# Reshaping a nanobody against chloroplast initiation factor IF-1

The surface this nanobody covers on chloroplast translation initiation factor IF-1 consists mainly of beta strands, with an adjoining loop. It presents a tryptophan and several leucines among acidic and basic side chains. All structures and outcomes here are computed predictions, and none is an experimental measurement.

Target sequence: MKEQKLIHEGLITESLPNGMFWVRLDNEDLVLGYVSGRIRRSFIRILPGDRVKIEVSRYDSTRGRIIYRLRNKDSND

Starting nanobody: QVQLQESGGGLVQAGGSLRLSCAASGSSLGKFVVGWYRQAPGKQRELVAVILRRGTSYADSVKGRFTISRDNAKNTVYLQMDSLRPEDTAVYYCNAIDPTPGLQRYWGQGTQVTVSS

Structure prediction before any mutation:
Amino acid sequence: MKEQKLIHEGLITESLPNGMFWVRLDNEDLVLGYVSGRIRRSFIRILPGDRVKIEVSRYDSTRGRIIYRLRNKDSND
Amino acid sequence: QVQLQESGGGLVQAGGSLRLSCAASGSSLGKFVVGWYRQAPGKQRELVAVILRRGTSYADSVKGRFTISRDNAKNTVYLQMDSLRPEDTAVYYCNAIDPTPGLQRYWGQGTQVTVSS
């Protein structure tokens, strides 16, 4: 029920091979992100500069599952 | 500016061990995100192991066999590689990311690891 307290917002700073990403959380930590199955099935492309919601693992807090792509914060989309 | 120098690569038989070192100069690695990548011929570079503020992370293919560690007094990061397999053959690169805004990235020159069967 209350497991959502591990969800963070962050910025994709770099794409890595094998579908991994460096994600800078809003608390300024870096974590490794990978896309959720839902994002893959939706054909959503994650790119550097995108903001995301990321679910950080309780068992391996160095990794997180990217669950949403938020709207890019560029002033003129 | 940070300069990274890898060492410890070489030829080893399958089942053997090697210890790679990544020595830094120019700045302390203590706050950096430091890791090892590898690239085999014809393949994409892949992350092998990394030390983050939150802990260490390993590629699934090496977990249980490789151990990353940091010695801040020597300003050096190590990759202990045990139970080596021919598929571990690659050039291994040290990488450091300054976690401050800007996220400057630094790479070493690489060290060859060759595992014979």

Numbering runs sequentially along each chain, with no antibody numbering scheme. Every mutation is in the binder and is made on the incumbent, the best design so far, against which it is judged.

## Round 1: R53G and R105K

How would a binder carrying R53G in CDR2 and R105K in CDR3 fare against the incumbent?

Result: Likely far worse.

In the starting design, R53 forms a salt bridge with target D29, while R105 both packs against and pairs with target E14. The variant has no reliable pose. Glycine cannot make a salt bridge whereas lysine can, which makes R53G the likelier cause, though this round cannot separate them.

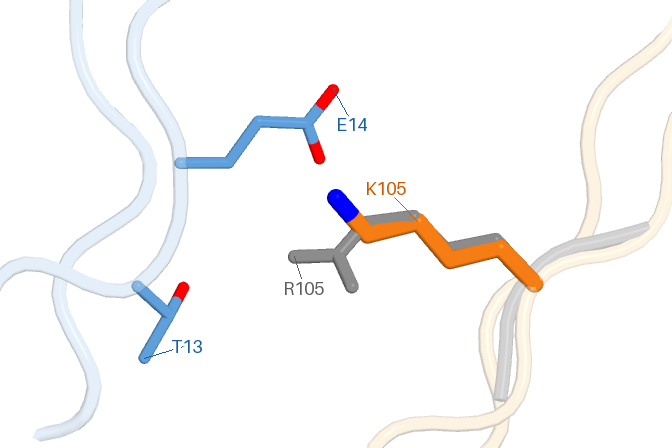
R105K near target T13 and E14, overlaid on the earlier pose, with the old side chain gray, the new one orange and target residues blue. Only one of the repeated predictions is pictured each time, with dashes for its possible hydrogen bonds; a bond that most other predictions lack is treated as absent in the text.

## Round 2: G55I and L103K

Does combining G55I in CDR2 with L103K in CDR3 enhance binding?

Result: No, predicted binding falls sharply.

G55 only grazes target T62, and L103 rests against target T13 and L30. The variant cannot be placed with confidence. A charge beside the target's leucine could be costly, as could a branched side chain in place of a flexible glycine.

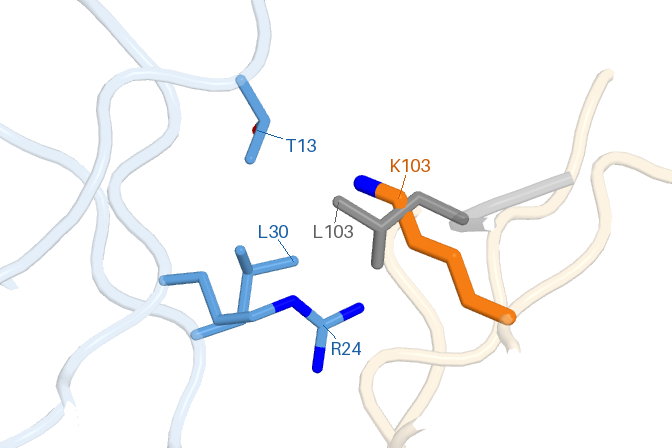
L103K with target T13, R24 and L30.

## Round 3: L52E and G55D

Are L52E and G55D, both in CDR2, tolerated without loss of affinity?

Result: No, much of the predicted affinity is lost.

L52 lies against target W22 and T62, with G55 at the edge of that contact. No dependable binding mode emerges. The pair puts negative charge where leucine met an aromatic ring, and near the acidic target D29, so either burial of charge or repulsion may contribute.

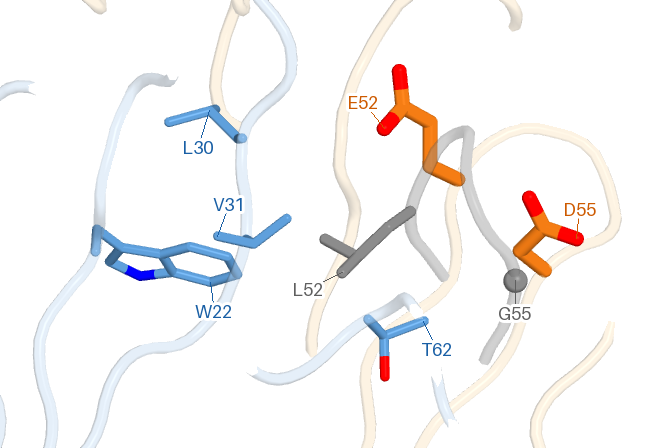
L52E and G55D overlaid on the earlier pose, with target W22, L30, V31 and T62.

## Round 4: G55A and P99S

What is the binding consequence of G55A in CDR2 together with P99S in CDR3?

Result: Greatly reduced binding is predicted.

P99 hydrogen-bonds through its backbone to target R24, and G55 skims target T62. Despite the small substitutions, the pose becomes uncertain. Serine could in principle keep a backbone bond, so the contacts offer no clear explanation. A change in the shape of either loop is possible.

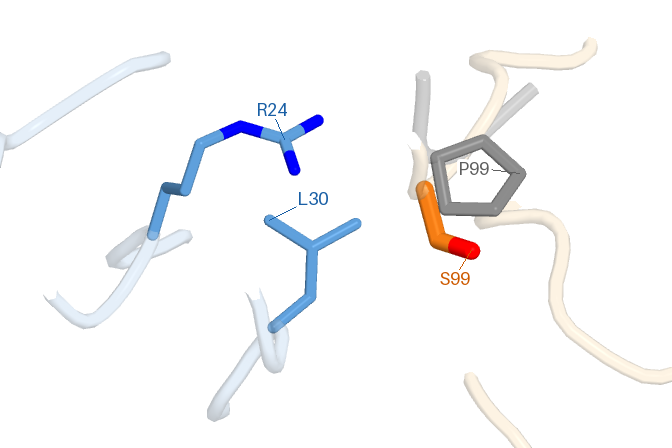
P99S with target R24 and L30.

## Round 5: G30L and D98Y

With G30L in CDR1 and D98Y in CDR3, does the binder become less sticky toward the target?

Result: Yes, it is predicted to be less sticky.

Neither position makes a lasting contact with the target, before or after. The contacts therefore leave the loss unexplained, although bulkier residues might disturb the loops indirectly.

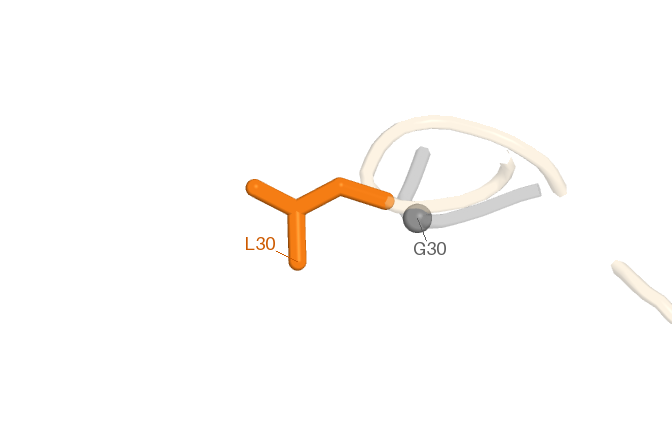
G30L, with no target residue near enough to be drawn.

## Round 6: R54Y

Up, down or flat: where does binding go after R54Y in CDR2?

Result: Far down, in the prediction.

R54 forms a salt bridge with target D29 and lies along target V31, S61 and T62. With tyrosine, no convincing pose is found. A rigid, neutral ring probably cannot replace both the charge and the flexible reach of arginine.

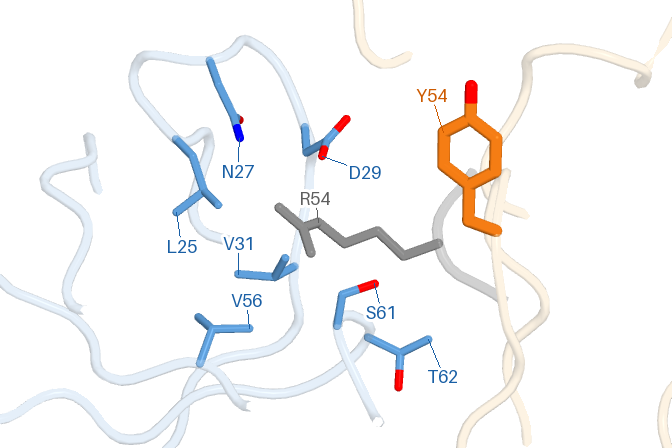
R54Y with target L25, N27, D29, V31, V56, S61 and T62.

## Round 7: L103W

Were the binder to carry L103W in CDR3, how would it compare with the incumbent?

Result: Likely on par, so the incumbent stays.

Tryptophan keeps leucine's contacts with target T13 and L30 and also reaches target W22. Elsewhere, binder R54 gains packing against target D29, but binder V33 loses its contact with W22. The site appears to have room for a larger hydrophobic group, with gains and losses perhaps cancelling.

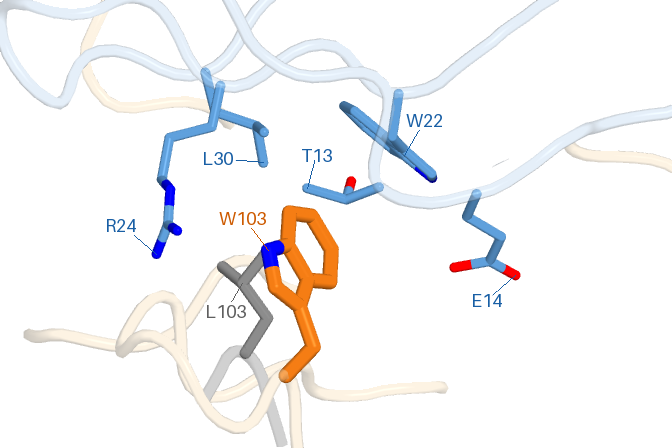
L103W with target T13, E14, W22, R24 and L30.

## Round 8: P99T and P101G

Do P99T and P101G, both in CDR3, enhance binding?

Result: Yes, binding is predicted to improve, and this variant becomes the incumbent.

T99 retains the backbone hydrogen bond to target R24. G101 forms another, where proline merely brushed that arginine. The gain comes even though binder V33 lets go of target W22 and binder L103 of target L30. Removing the prolines may let the backbone settle around R24, but neither mutation can be credited alone.

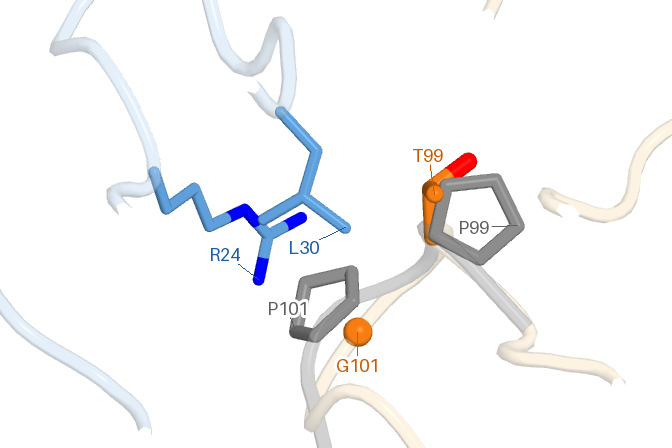
P99T and P101G with target R24 and L30.

## Round 9: L52V

Is L52V in CDR2 tolerated without loss of affinity?

Result: No, predicted affinity drops steeply.

Leucine spans target W22 and T62, and the valine variant has no trustworthy pose. Valine is also hydrophobic, but it is shorter and branches nearer the backbone, which suggests that this site depends on reach and shape.

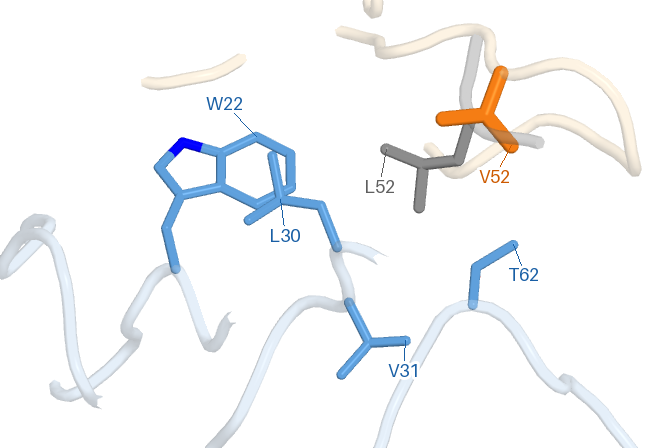
L52V overlaid on the earlier pose, with target W22, L30, V31 and T62.

## Round 10: R54I and G55E

What do the neighboring CDR2 mutations R54I and G55E mean for binding?

Result: A large reduction is expected.

In the incumbent, R54 pairs with target D29 and packs against it and target V31, S61 and T62, while G55 hardly meets T62. The variant's placement is unresolved. Removing a positive charge and adding a negative one plausibly makes this loop a poor partner for D29.

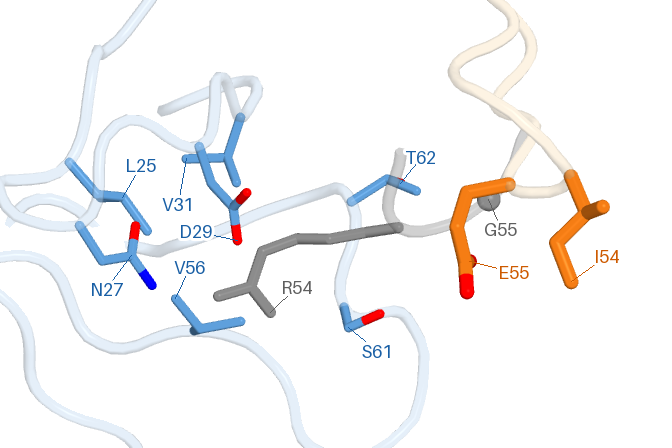
R54I and G55E overlaid on the earlier pose, with target L25, N27, D29, V31, V56, S61 and T62.

## Round 11: R54I

With R54I alone, does the binder become less sticky?

Result: Yes, modelled binding weakens.

Isoleucine still sits against target S61 and T62 but loses V31 and all contact with D29, including the salt bridge. Binder V33 regains target W22, which is not enough. As with tyrosine, the missing charge is a likely cause. The milder loss than in round 10 suggests that G55E adds harm of its own there.

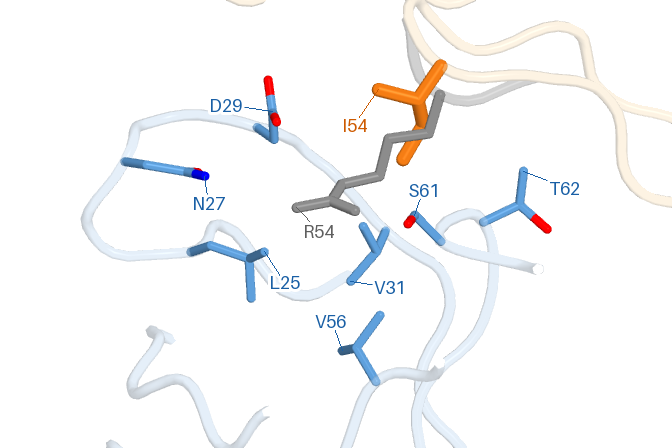
R54I with target L25, N27, D29, V31, V56, S61 and T62.

## Round 12: T100K

Is binding up, down or flat after T100K in CDR3?

Result: Flat in the prediction, and the mutation is not kept.

Threonine only brushes target R24. Lysine brushes R24 and target E28 without forming a salt bridge. Binder T99 picks up packing against target L30 and binder R105 a hydrogen bond to target T13, to no clear benefit. Position 100 seems too peripheral for the added charge to matter.

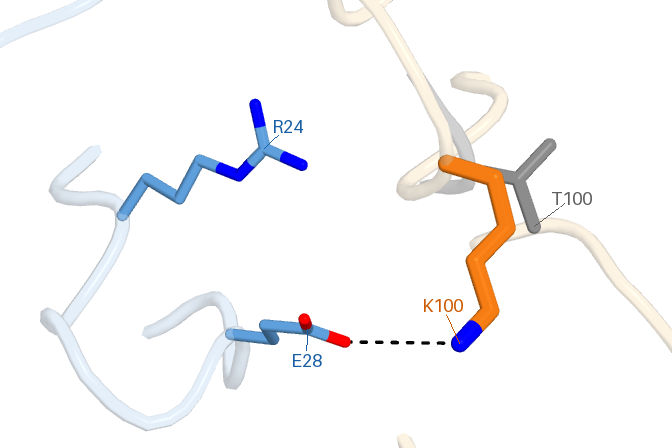
T100K with target R24 and E28.

## Round 13: R105S

How would the binder fare with R105S in CDR3?

Result: Likely far worse than the incumbent.

R105 forms a salt bridge with target E14, and with serine the pose is no longer well defined. Serine is uncharged and probably too short to engage that glutamate.

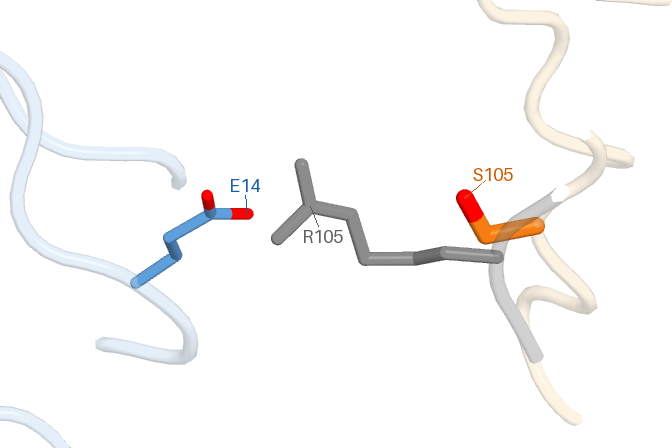
R105S with target E14.

## Round 14: T56I

Does T56I in CDR2 enhance binding?

Result: Yes, it is predicted to, and the variant takes over as incumbent.

Threonine and isoleucine alike make only glancing contact with target T62, so the contacts do not account for the gain. Isoleucine keeps the branched shape while dropping the hydroxyl, and might favor a useful loop conformation.

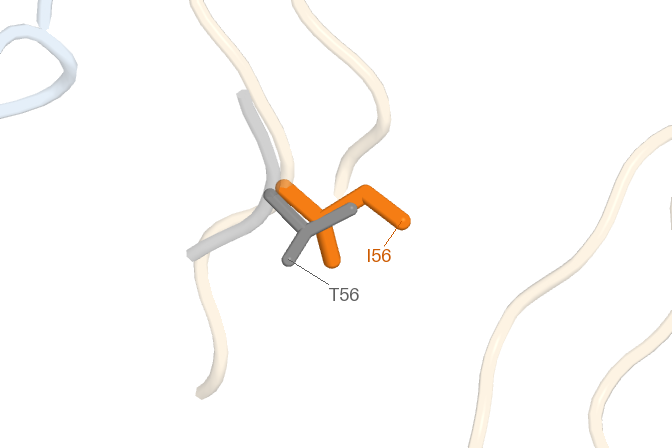
T56I, with no target residue close enough to be drawn.

## Round 15: I97M

Is I97M in CDR3 tolerated without loss of affinity?

Result: Yes, with predicted affinity about unchanged, so the incumbent stands.

Methionine packs against target W22 and L30 as isoleucine does, and binder framework residue L47 gains contact with W22. Either hydrophobic side chain appears to suit this patch.

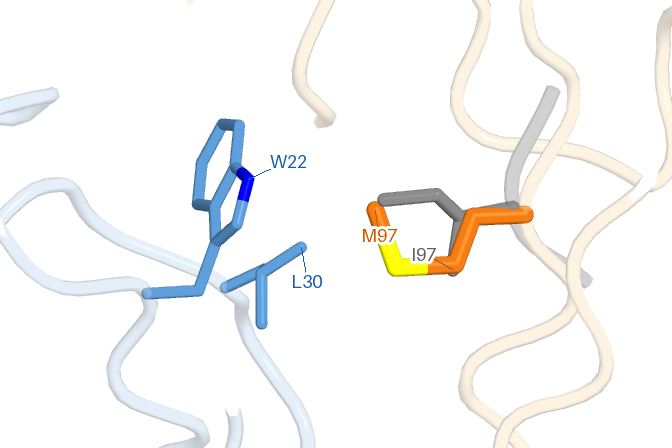
I97M with target W22 and L30.

## Round 16: R53E and G55E

What is the consequence for binding of R53E and G55E in CDR2?

Result: Predicted binding is severely reduced.

R53 supplies a salt bridge to target D29, and G55 lies at the margin of target T62. The variant finds no reliable orientation. Reversing the charge at 53 and adding another acid nearby could turn attraction to D29 into repulsion, though their separate effects are unknown.

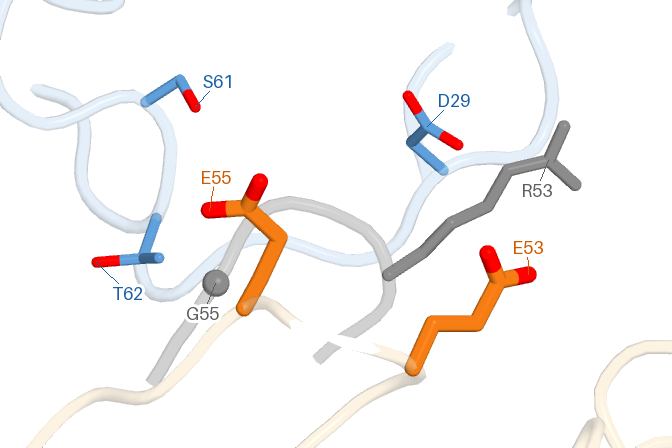
R53E and G55E overlaid on the earlier pose, with target D29, S61 and T62.

## Round 17: R105K

With R105K alone in CDR3, does the binder become less sticky?

Result: No, it is predicted to be about equally sticky, and the incumbent remains.

Lysine preserves the salt bridge to target E14 but gives up arginine's packing there and its hydrogen bond to target T13. Binder R54 also loses a hydrogen bond to the backbone of target S61. Reaching E14 seems to be what counts. This points further toward R53G as the trouble in round 1, although the background has since changed.

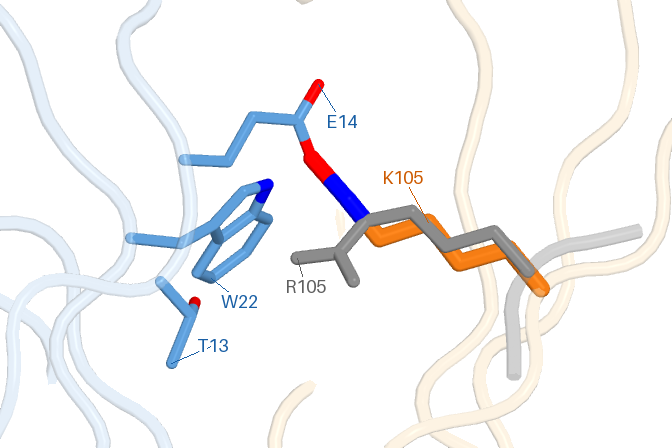
R105K with target T13, E14 and W22.

## Round 18: L52H

Does binding go up, go down or stay flat after L52H in CDR2?

Result: It is computed to go far down.

Leucine nestles against target W22 and T62, whereas histidine yields no credible pose. Its flat, polar ring presumably fits poorly. Together with the valine and glutamate variants, this suggests a need for both leucine's shape and its nonpolar character.

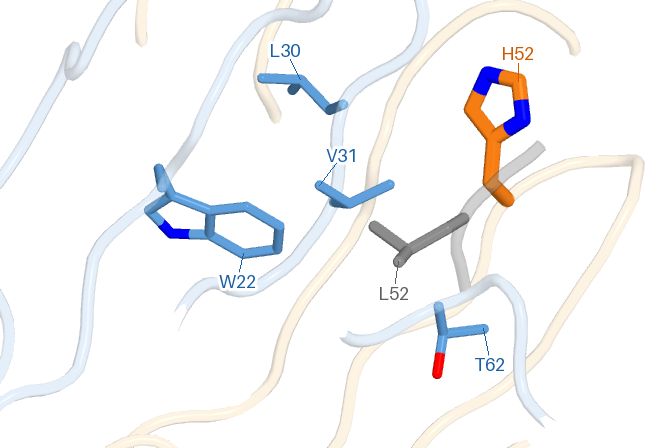
L52H overlaid on the earlier pose, with target W22, L30, V31 and T62.

## Round 19: I97M and R105H

Were the binder to carry both I97M and R105H in CDR3, how would it fare?

Result: Likely better, and it becomes the incumbent.

M97 keeps target W22 but loses L30. H105 still packs against target E14, with a hydrogen bond replacing the salt bridge, and loses the bond to target T13.

The wider interface shifts too. Binder L47 reaches target W22, binder L52 reaches L30, and binder D60 forms a salt bridge with target R63. Meanwhile, binder V33 leaves target L30, and binder R54 stops packing against V31 and T62. Because I97M alone makes little difference, the gain probably requires R105H, either by itself or in partnership.

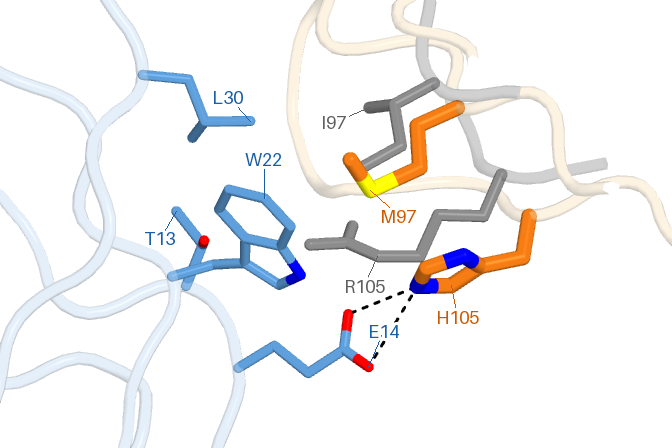
I97M and R105H with target T13, E14, W22 and L30.

## The resulting design

The best design overall comes from round 19 and carries T56I, I97M, P99T, P101G and R105H. It is predicted to bind far better than the starting nanobody, with a confidently modelled interface.

Final nanobody: QVQLQESGGGLVQAGGSLRLSCAASGSSLGKFVVGWYRQAPGKQRELVAVILRRGISYADSVKGRFTISRDNAKNTVYLQMDSLRPEDTAVYYCNAMDTTGGLQHYWGQGTQVTVSS

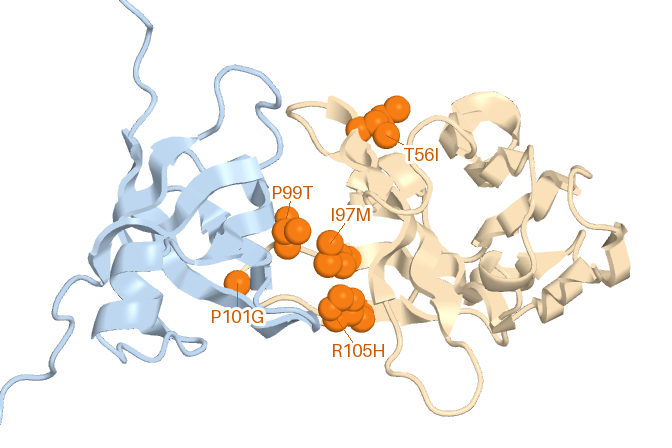
The final complex, with the target pale blue, the binder pale orange and side chains that differ from the start shown as orange spheres.

## What does this target want from a binder?

The predictions favor hydrophobic cover over target W22 and L30. Binder L47, V50, L52, M97 and L103 all meet W22, and L52 and L103 also reach L30. Position 52 favors leucine over every alternative tried, while 97 accepts isoleucine or methionine and 103 accepts leucine or tryptophan.

Around this core, they favor arginines at binder 53 and 54 facing target D29, with the more direct evidence at 54. Target E14 calls for a polar side chain at 105 long enough to reach it: arginine, lysine or, alongside M97, histidine. Target R24 is held by the backbone of binder T99 and G101, and target R63 by the backbone of binder Y58 and the side chain of D60. Isoleucine is favored at 56, for reasons that remain unclear.

The predictions argue against adding acids to CDR2, replacing its arginines or shortening 105 to serine. Glycine is the cautious choice at 55, since every variant changing it is predicted to bind far worse, although each also carries another mutation.